The target was an archaeal protein containing a dinitrogenase iron-molybdenum cofactor biosynthesis domain, and the sequence used may cover only that domain. The site spanned helical surfaces and adjoining loops, with a mix of nonpolar, aromatic and charged side chains.

Target sequence: MRFAIAVSGIKVSGPGEAGEILVYDMDESSKLLESYENPALTVLTARGIAMIKSVIDKGVEKLVISGIGDHAFEYAAGRIELLNGHGMSRDEVLAKILKGELEQVKVASHRVGHHHTHS

Starting binder, a 68-residue minibinder: QLSRKQQLTHTKYDVLVELQFQYGGKKLSYEEYKELVRERFRQKGRSDEDFEEMWKESGEELYSMFIQ

Co-folded model of the target and the binder:
């Protein structure tokens, strides 16, 4: 099973703004399979959707992100599981994902407004 | 297990991204963009009825997202 983390440097980032996408194999002690530049950075609009399409095309089943827009969330629904990595480093995600400790993203965020009332 | 509505939603966003990579930043009219989306729907095996239903619901928003 494959999962991906959207990052800017060592921190988890949003689909449309992350600099880099890291793809891991969970079945092999979270072995890094590849890293690539976020394709969202090469388009003017639909950036979050473009990034999500890229990880779906690589067979990713779980994606760790910080925030997501309404359209990207709608695109992901029924295609890929979204996990909340807001405020975490890549290494924190790796420690938590093996334990199943990351919360699912169940609603899109409006802005960077970080409210705990919606997990 | 995707419903027809979910399938149309996925198709429209796939097409949006594909056309953004190919034509992003170019000045396309609404009618030019609509025709490109129609052709892409056909290429993906969608009927013209599926396209018209999607366009009636989402077409103005889709064009707005393209030209932002």
């Amino acid at each position: 099973m494959r999962f991906a983390i959207a990052v800017s440097g060592i921190k988890v980032s949003g689909p449309g703004e992350a600099g880099e996408i890291l793809v891991y194999d969970m079945d092999e002690s979270s072995k890094l399979l590849e890293s690539y530049e976020n394709p969202a950075l090469t388009v003017l609009t639909a950036r979050g959707i473009a990034m999500i399409k890229s990880v779906i095309d690589k067979g990713v089943e779980k994606l760790v992100i910080s925030g997501i827009g309404d359209h990207a969330f709608e695109y992901a629904a029924g295609r890929i599981e979204l996990l909340n990595g807001h405020g975490m480093s890549r290494d924190e995600v790796l420690a938590k994902i093996l334990k199943g400790e990351l919360e699912q993203v169940k609603v899109a965020s409006h802005r960077v407004g970080h409210h705990h009332t919606h997990s | 297990q995707l419903s027809r509505k979910q399938q149309l939603t996925h198709t429209k966003y796939d097409v949006l991204v594909e056309l953004q990579f190919q034509y992003g930043g170019k000045k396309l009219s609404y009618e030019e963009y609509k025709e490109l989306v129609r052709e892409r729907f056909r290429q993906k095996g969608r009927s013209d009825e599926d396209f018209e239903e999607m366009w009636k619901e989402s077409g103005e928003e889709l064009y707005s997202m393209f030209i932002q």

The binder lay with its first helix across the site, running from target E74 and R79, over I49 and A50, to P39 and V43, while its third helix approached target H71 and T45. All structures and changes in binding were predicted by computation, and none was confirmed by measurement. Each round mutated the parent sequence, meaning the best design up to that point, and was compared with it.

Round 1 tested E61Q in the binder's third helix, where E61 hydrogen-bonded to target H71 and packed against it. When assessed, the variant was predicted to perform like the parent sequence. Q61 kept the hydrogen bond, though not the packing. A neutral amide can accept a hydrogen bond much as a carboxylate does, so the charge was probably dispensable. The parent sequence stayed unchanged.

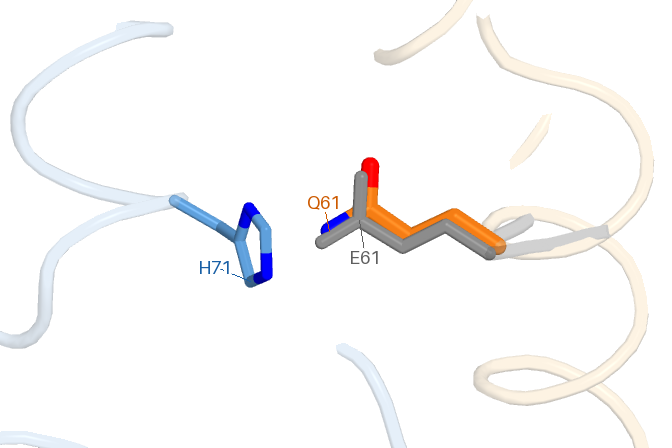
E61Q beside target H71, with the old side chain in gray, the new one in orange and target residues in blue. Only one of the repeated predictions is pictured each time, with dashes for its possible hydrogen bonds; the description keeps to bonds found in a majority of the models.

Round 2 introduced F66W, also in the third helix, at a phenylalanine that only grazed target T45. After the mutation, the binder was expected to bind more loosely. W66 made no lasting contact with the target, while binder H10 gained hydrogen bonds to target R79. The contacts did not explain the loss, although the larger ring may have fitted poorly within the binder. F66 was retained.

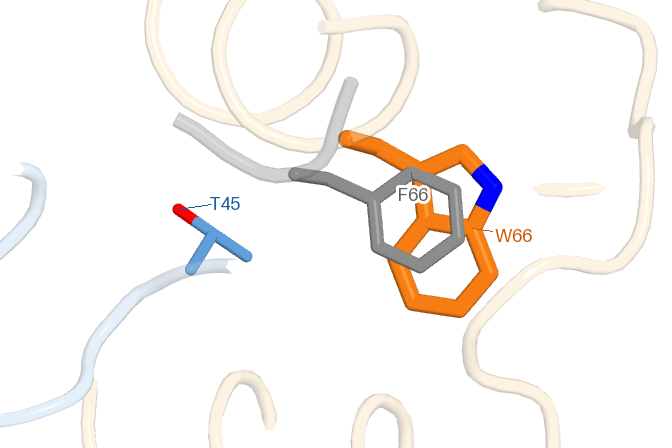
F66W near target T45.

Round 3 combined H10Y in the first helix with Y30F in the second. Binder H10 hydrogen-bonded to the backbone of target A77 and packed against R79, whereas Y30 had no persistent target contact. Against the parent sequence, the variant was predicted to bind much tighter. Y10 made the same contacts as the histidine, F30 stayed off the interface, and the salt bridge from binder D14 to target R79 disappeared. Tyrosine may have offered a better nonpolar surface to the long arginine side chain, but this round could not divide the credit. Both mutations were carried forward.

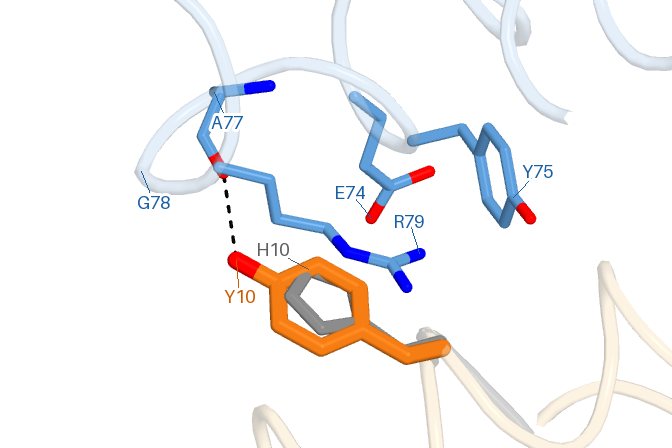
H10Y with target E74, Y75, A77, G78 and R79.

Round 4 made Y13N in the first helix. Binder Y13 packed among target I49, H71, E74 and Y75 and hydrogen-bonded to E74. On assessment, the variant was predicted to underperform the parent sequence by a wide margin. No reliable bound arrangement emerged, so there were no new contacts to read. A short, polar asparagine probably could not fill the space between these target side chains. Y13 stayed.

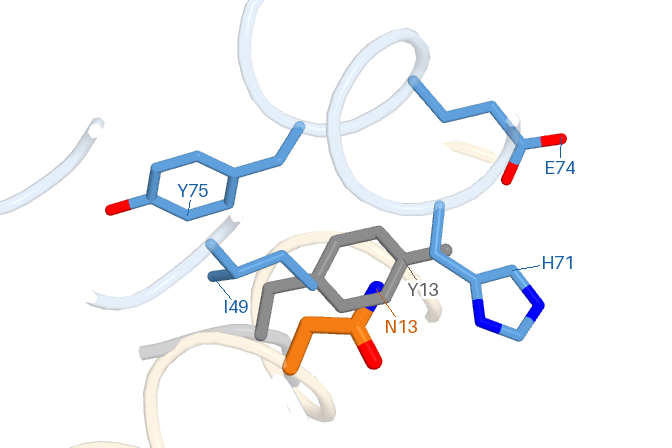
Y13N among target I49, H71, E74 and Y75.

Round 5 placed F21D farther along the first helix, where F21 rested on target P39, V43 and A50. With this mutation, the binder was expected to bind far more loosely. D21 only brushed V43, and the salt bridge from binder D14 to target R79 returned. The likely cost was exchanging a broad hydrophobic ring for a small charged group that prefers water to a nonpolar patch. The mutation was dropped.

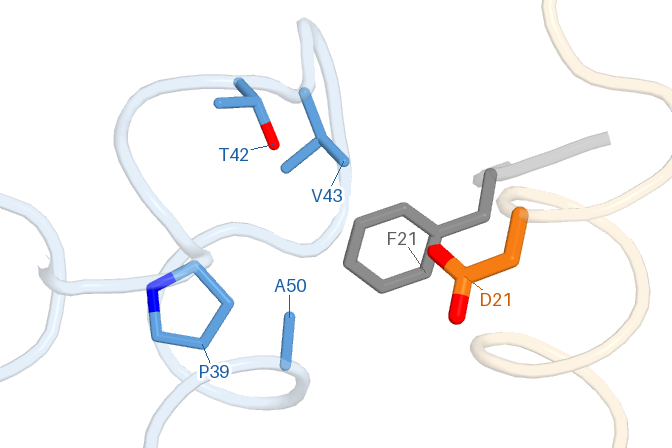
F21D with target P39, T42, V43 and A50.

Round 6 tried F21K, replacing the same ring on target P39, V43 and A50. Relative to the parent sequence, the variant was predicted to bind more weakly. K21 found no stable target contact, and binder Q20 lost its packing on target V43, though binder Q68 settled against T45. With either charge disfavored, the patch appeared to need a nonpolar partner, and lysine's flexible carbon chain was apparently no substitute. F21 was kept.

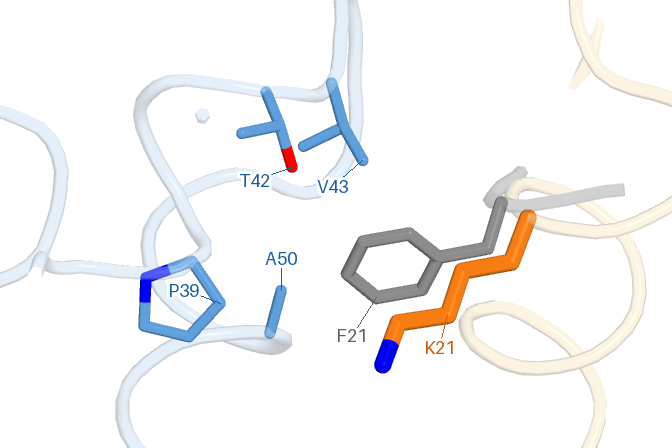
F21K with target P39, T42, V43 and A50.

Round 7 examined G24S in the loop after the binder's first helix, where G24 lightly touched target L44. The assessment predicted that the variant would underperform the parent sequence. S24 held no regular target contact, binder Q20 stopped packing on target T45, and binder D14 regained its salt bridge to target R79. Glycine permits backbone angles that other residues resist, so serine may have strained the turn. The glycine remained.

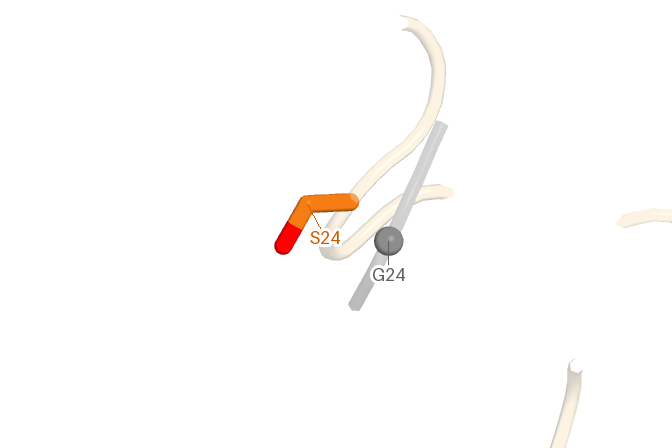
G24S, with no target residue close enough to be drawn.

Round 8 introduced Y13W at the tyrosine that lay among target I49, H71, E74 and Y75 and hydrogen-bonded to E74. After this change, the binder was predicted to bind much more loosely. W13 still packed on I49, H71 and Y75 and hydrogen-bonded to E74, but no longer packed against E74. That modest difference hardly explained so large a drop. Alongside the asparagine result, it suggested a need for tyrosine's particular shape and hydroxyl position. W13 was not adopted.

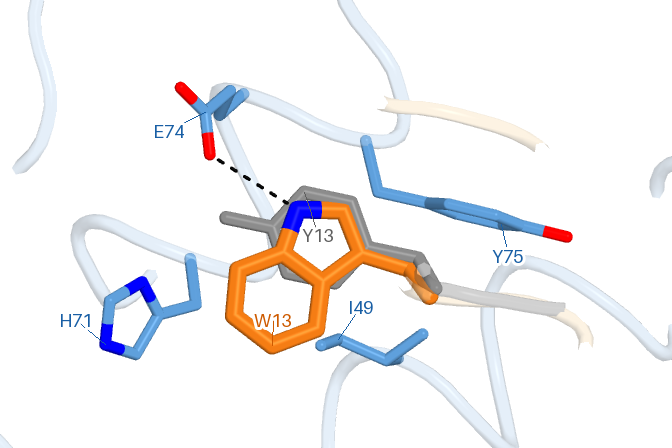
Y13W among target I49, H71, E74 and Y75.

Round 9 paired Y10D with E61S. Binder Y10 hydrogen-bonded to the backbone of target A77 and lay against R79, while E61 made only slight contact with target H71 in this parent sequence. The variant's predicted binding was far weaker, and the model could not place it on the target with confidence. Aspartate might have paired with R79, but it would have offered little packing surface, and serine was probably too short to reach H71. Neither mutation could be blamed alone, and both were discarded.

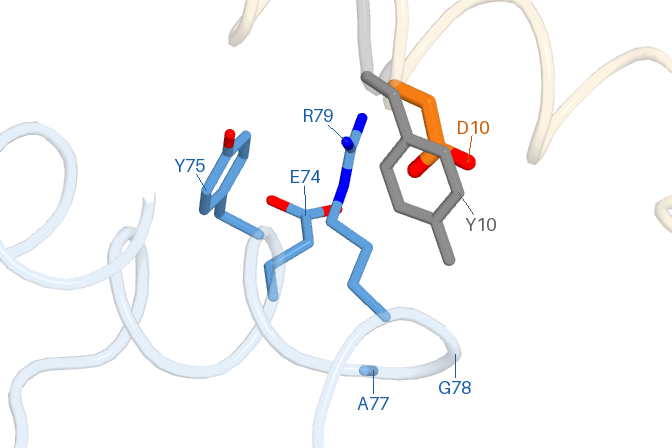
Y10D with target E74, Y75, A77, G78 and R79.

Round 10 tested Q20A in the first helix. Binder Q20 packed against target V43 and T45 and hydrogen-bonded to T45. Once assessed, the variant was predicted to outperform the parent sequence. A20 only skimmed target V43, T45 and A46, and the backbone hydrogen bond from binder M65 to T45 was lost. The contacts alone did not account for the gain. Alanine favors helices, and its small size may have let this one sit more comfortably against the target loop. Q20A joined the parent sequence.

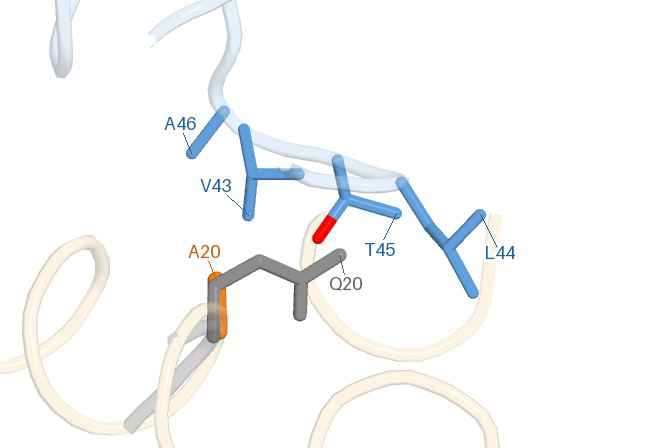
Q20A facing target V43, L44, T45 and A46.

Round 11 made L2P in the loop at the binder's N-terminus, where L2 had no sustained target contact. After the mutation, the binder was expected to bind tighter. P2 also stayed clear of the target, although binder E61 now packed against target H71. Any benefit was presumably indirect, perhaps from proline stiffening the approach to the first helix. L2P was carried forward.

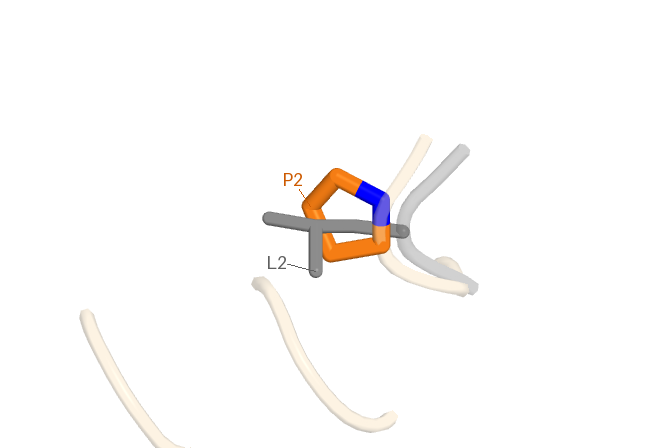
L2P, with no target residue near enough to be shown.

Round 12 combined T9Q and E18L, both in the first helix. Binder T9 packed against target E74, and E18 grazed target K53. Compared with the parent sequence, the variant was predicted to bind much more weakly. Q9 made only glancing contact with E74, and L18 had no consistent target contact. Losing threonine's compact fit could have mattered, as could removing a negative charge near K53, but the effects were not separable. Neither mutation was kept.

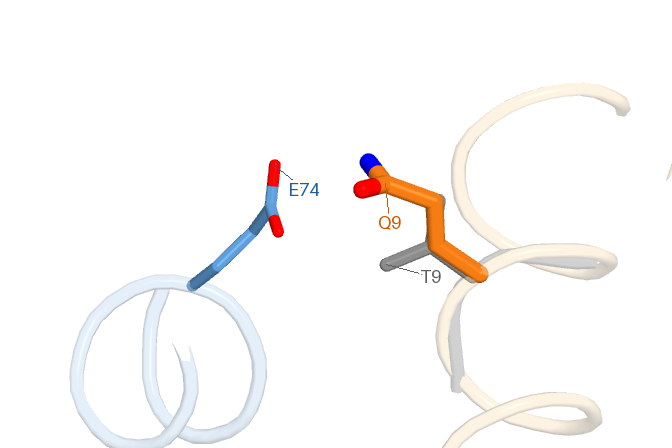
T9Q beside target E74.

Round 13 tested T9N alone, again replacing the threonine that rested against target E74. The variant was assessed and predicted to underperform the parent sequence. N9 formed a hydrogen bond to E74 in place of the packing. An exposed hydrogen bond competes with water and may have been worth less than threonine's close fit, a reading consistent with the glutamine variant. T9 stayed.

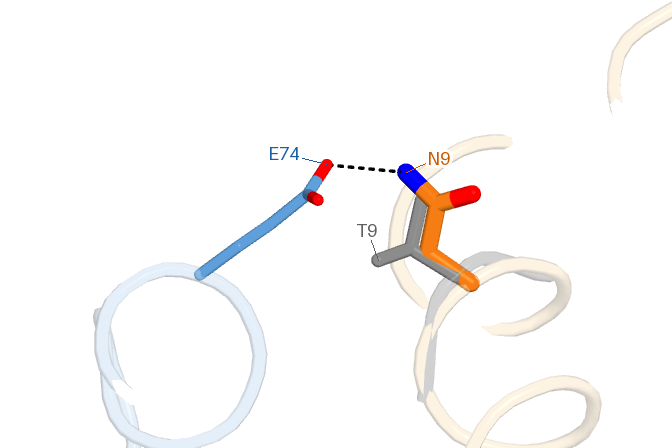
T9N beside target E74.

Round 14 applied F21D to the updated parent sequence, in which F21 still covered target P39, V43 and A50. With the mutation in place, the binder was expected to bind more loosely. D21 again just grazed V43, binder V17 lost its packing on target K53, and binder M65 recovered its backbone hydrogen bond to target T45. The penalty was less severe than in round 5, but again pointed to the cost of uncovering the nonpolar patch. F21 was retained.

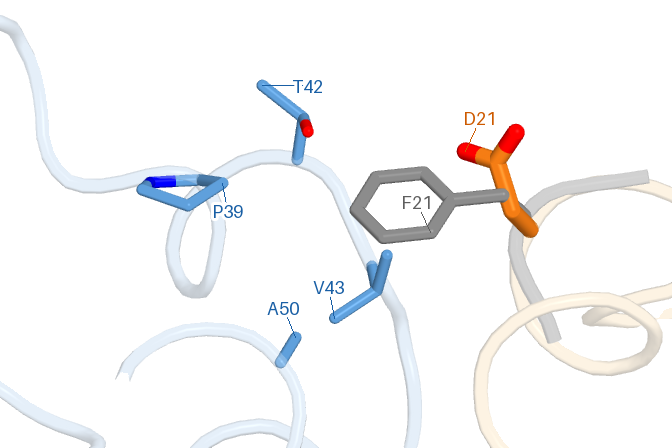
F21D near target P39, T42, V43 and A50.

Round 15 changed two neighbors, A20F and F21M. Binder A20 lightly touched target V43, T45 and A46, and F21 packed on P39, V43 and A50. Set against the parent sequence, the variant was predicted to bind far more weakly. F20 packed on target V43, L44 and T45, while M21 kept only V43. The added bulk may have crowded the loop, or methionine may have covered the patch too poorly. The pair did not distinguish these possibilities and was set aside.

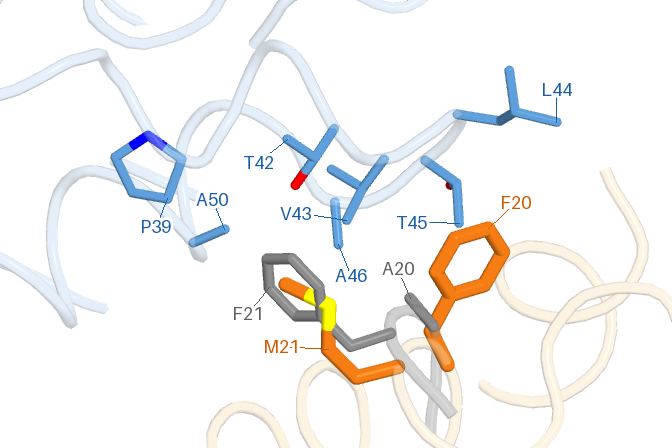
F21M and A20F with target P39, T42, V43, L44, T45, A46 and A50.

Round 16 made the reversion Y10H, removing the tyrosine that hydrogen-bonded to the backbone of target A77 and packed on R79. On assessment, the variant was predicted to underperform the parent sequence. H10 made both contacts, and the salt bridge from binder D14 to target R79 reappeared. This isolated position 10 and suggested that tyrosine supplied at least part of the gain in round 3, perhaps by being less polar than histidine. Y10 remained.

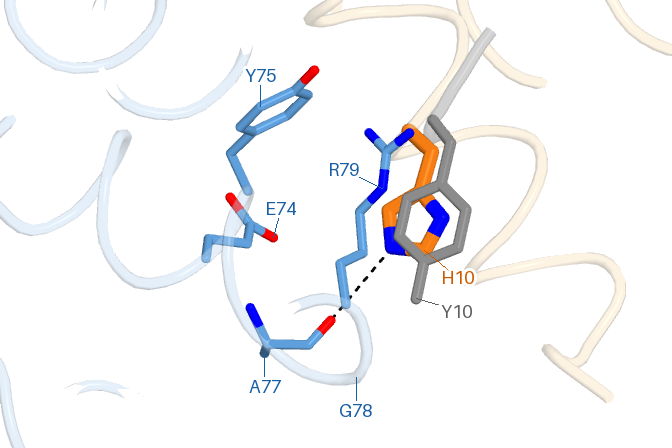
Y10H with target E74, Y75, A77, G78 and R79.

Round 17 introduced Y13V. In this parent sequence, binder Y13 packed against target I49, H71, E74 and Y75 and hydrogen-bonded to H71 and E74. After the mutation, the binder was expected to bind much more loosely, and no dependable complex was obtained. Valine was hydrophobic but lacked both the reach and the hydroxyl. Together with asparagine and tryptophan, it implied that polarity, hydrophobicity or bulk alone could not replace tyrosine. Y13 was kept.

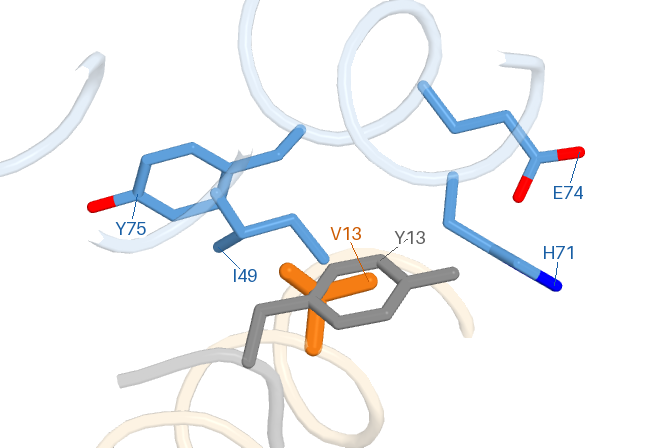
Y13V among target I49, H71, E74 and Y75.

Round 18 tested Q68R at the binder's C-terminus, where Q68 brushed target T45. The variant and the parent sequence were predicted to bind about the same. R68 touched T45 just as lightly. This end of the chain was probably exposed enough to take a positive charge without consequence. The parent sequence was unchanged.

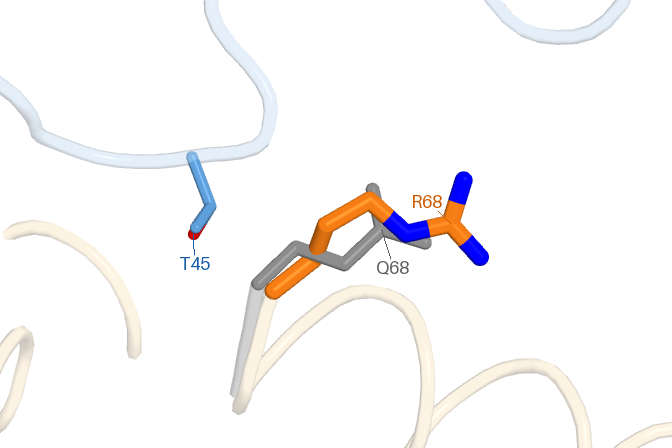
Q68R near target T45.

Round 19 paired Y10V with M65L. Binder Y10 hydrogen-bonded to the backbone of target A77 and packed on R79, and M65, in the third helix, packed on target H71. When assessed, the variant was predicted to perform like the parent sequence. V10 lost the hydrogen bond but still packed on R79, and L65 still lay against H71. Nonpolar contact may therefore have mattered more at position 10 than the hydrogen bond, although leucine could have masked a cost from valine. Neither mutation was adopted.

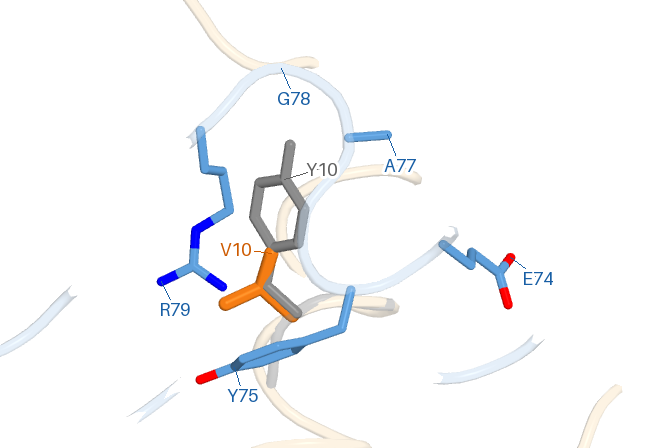
Y10V with target E74, Y75, A77, G78 and R79.

The best design was the one reached in round 11, carrying L2P, H10Y, Q20A and Y30F. It was predicted to bind far better than the starting binder, with a confidently modelled interface.

Final sequence: QPSRKQQLTYTKYDVLVELAFQYGGKKLSFEEYKELVRERFRQKGRSDEDFEEMWKESGEELYSMFIQ

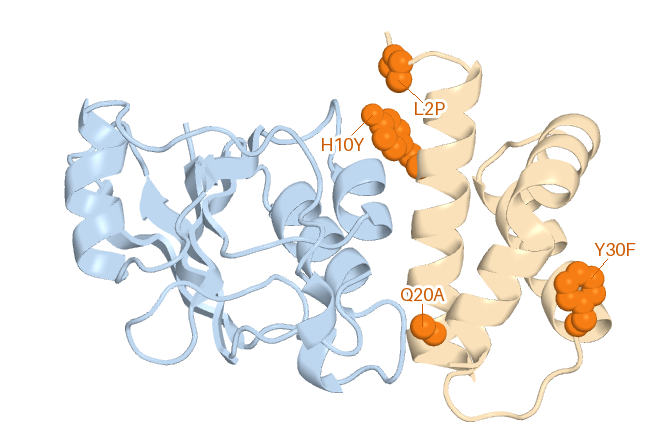
The whole final complex, with the target in pale blue, the binder in pale orange and side chains differing from the start as orange spheres.

The predictions favored an interface carried by the binder's first helix, with Y13 fitted among target I49, H71, E74 and Y75, and F21 covering target P39, V43 and A50. They preferred a largely nonpolar side chain at binder position 10 against target R79, with tyrosine best supported, along with compact T9 against target E74 and small A20 facing the V43 to A46 loop. Binder D14, L16 and V17 contacted target Y75, A46 and the I49, A50 and K53 surface, respectively, but were never varied. Against target H71, binder position 61 accepted glutamate or glutamine, and position 65 held methionine or, in a paired change, leucine. Away from the main contacts, P2, G24 and F66 were favored over the alternatives tried.

The predictions argued against replacing Y13 with smaller or larger residues, placing a charge at position 21, or trading close packing for an extra polar contact. The salt bridge from binder D14 to target R79 recurred in variants with weaker predicted binding and was not a feature worth pursuing for its own sake.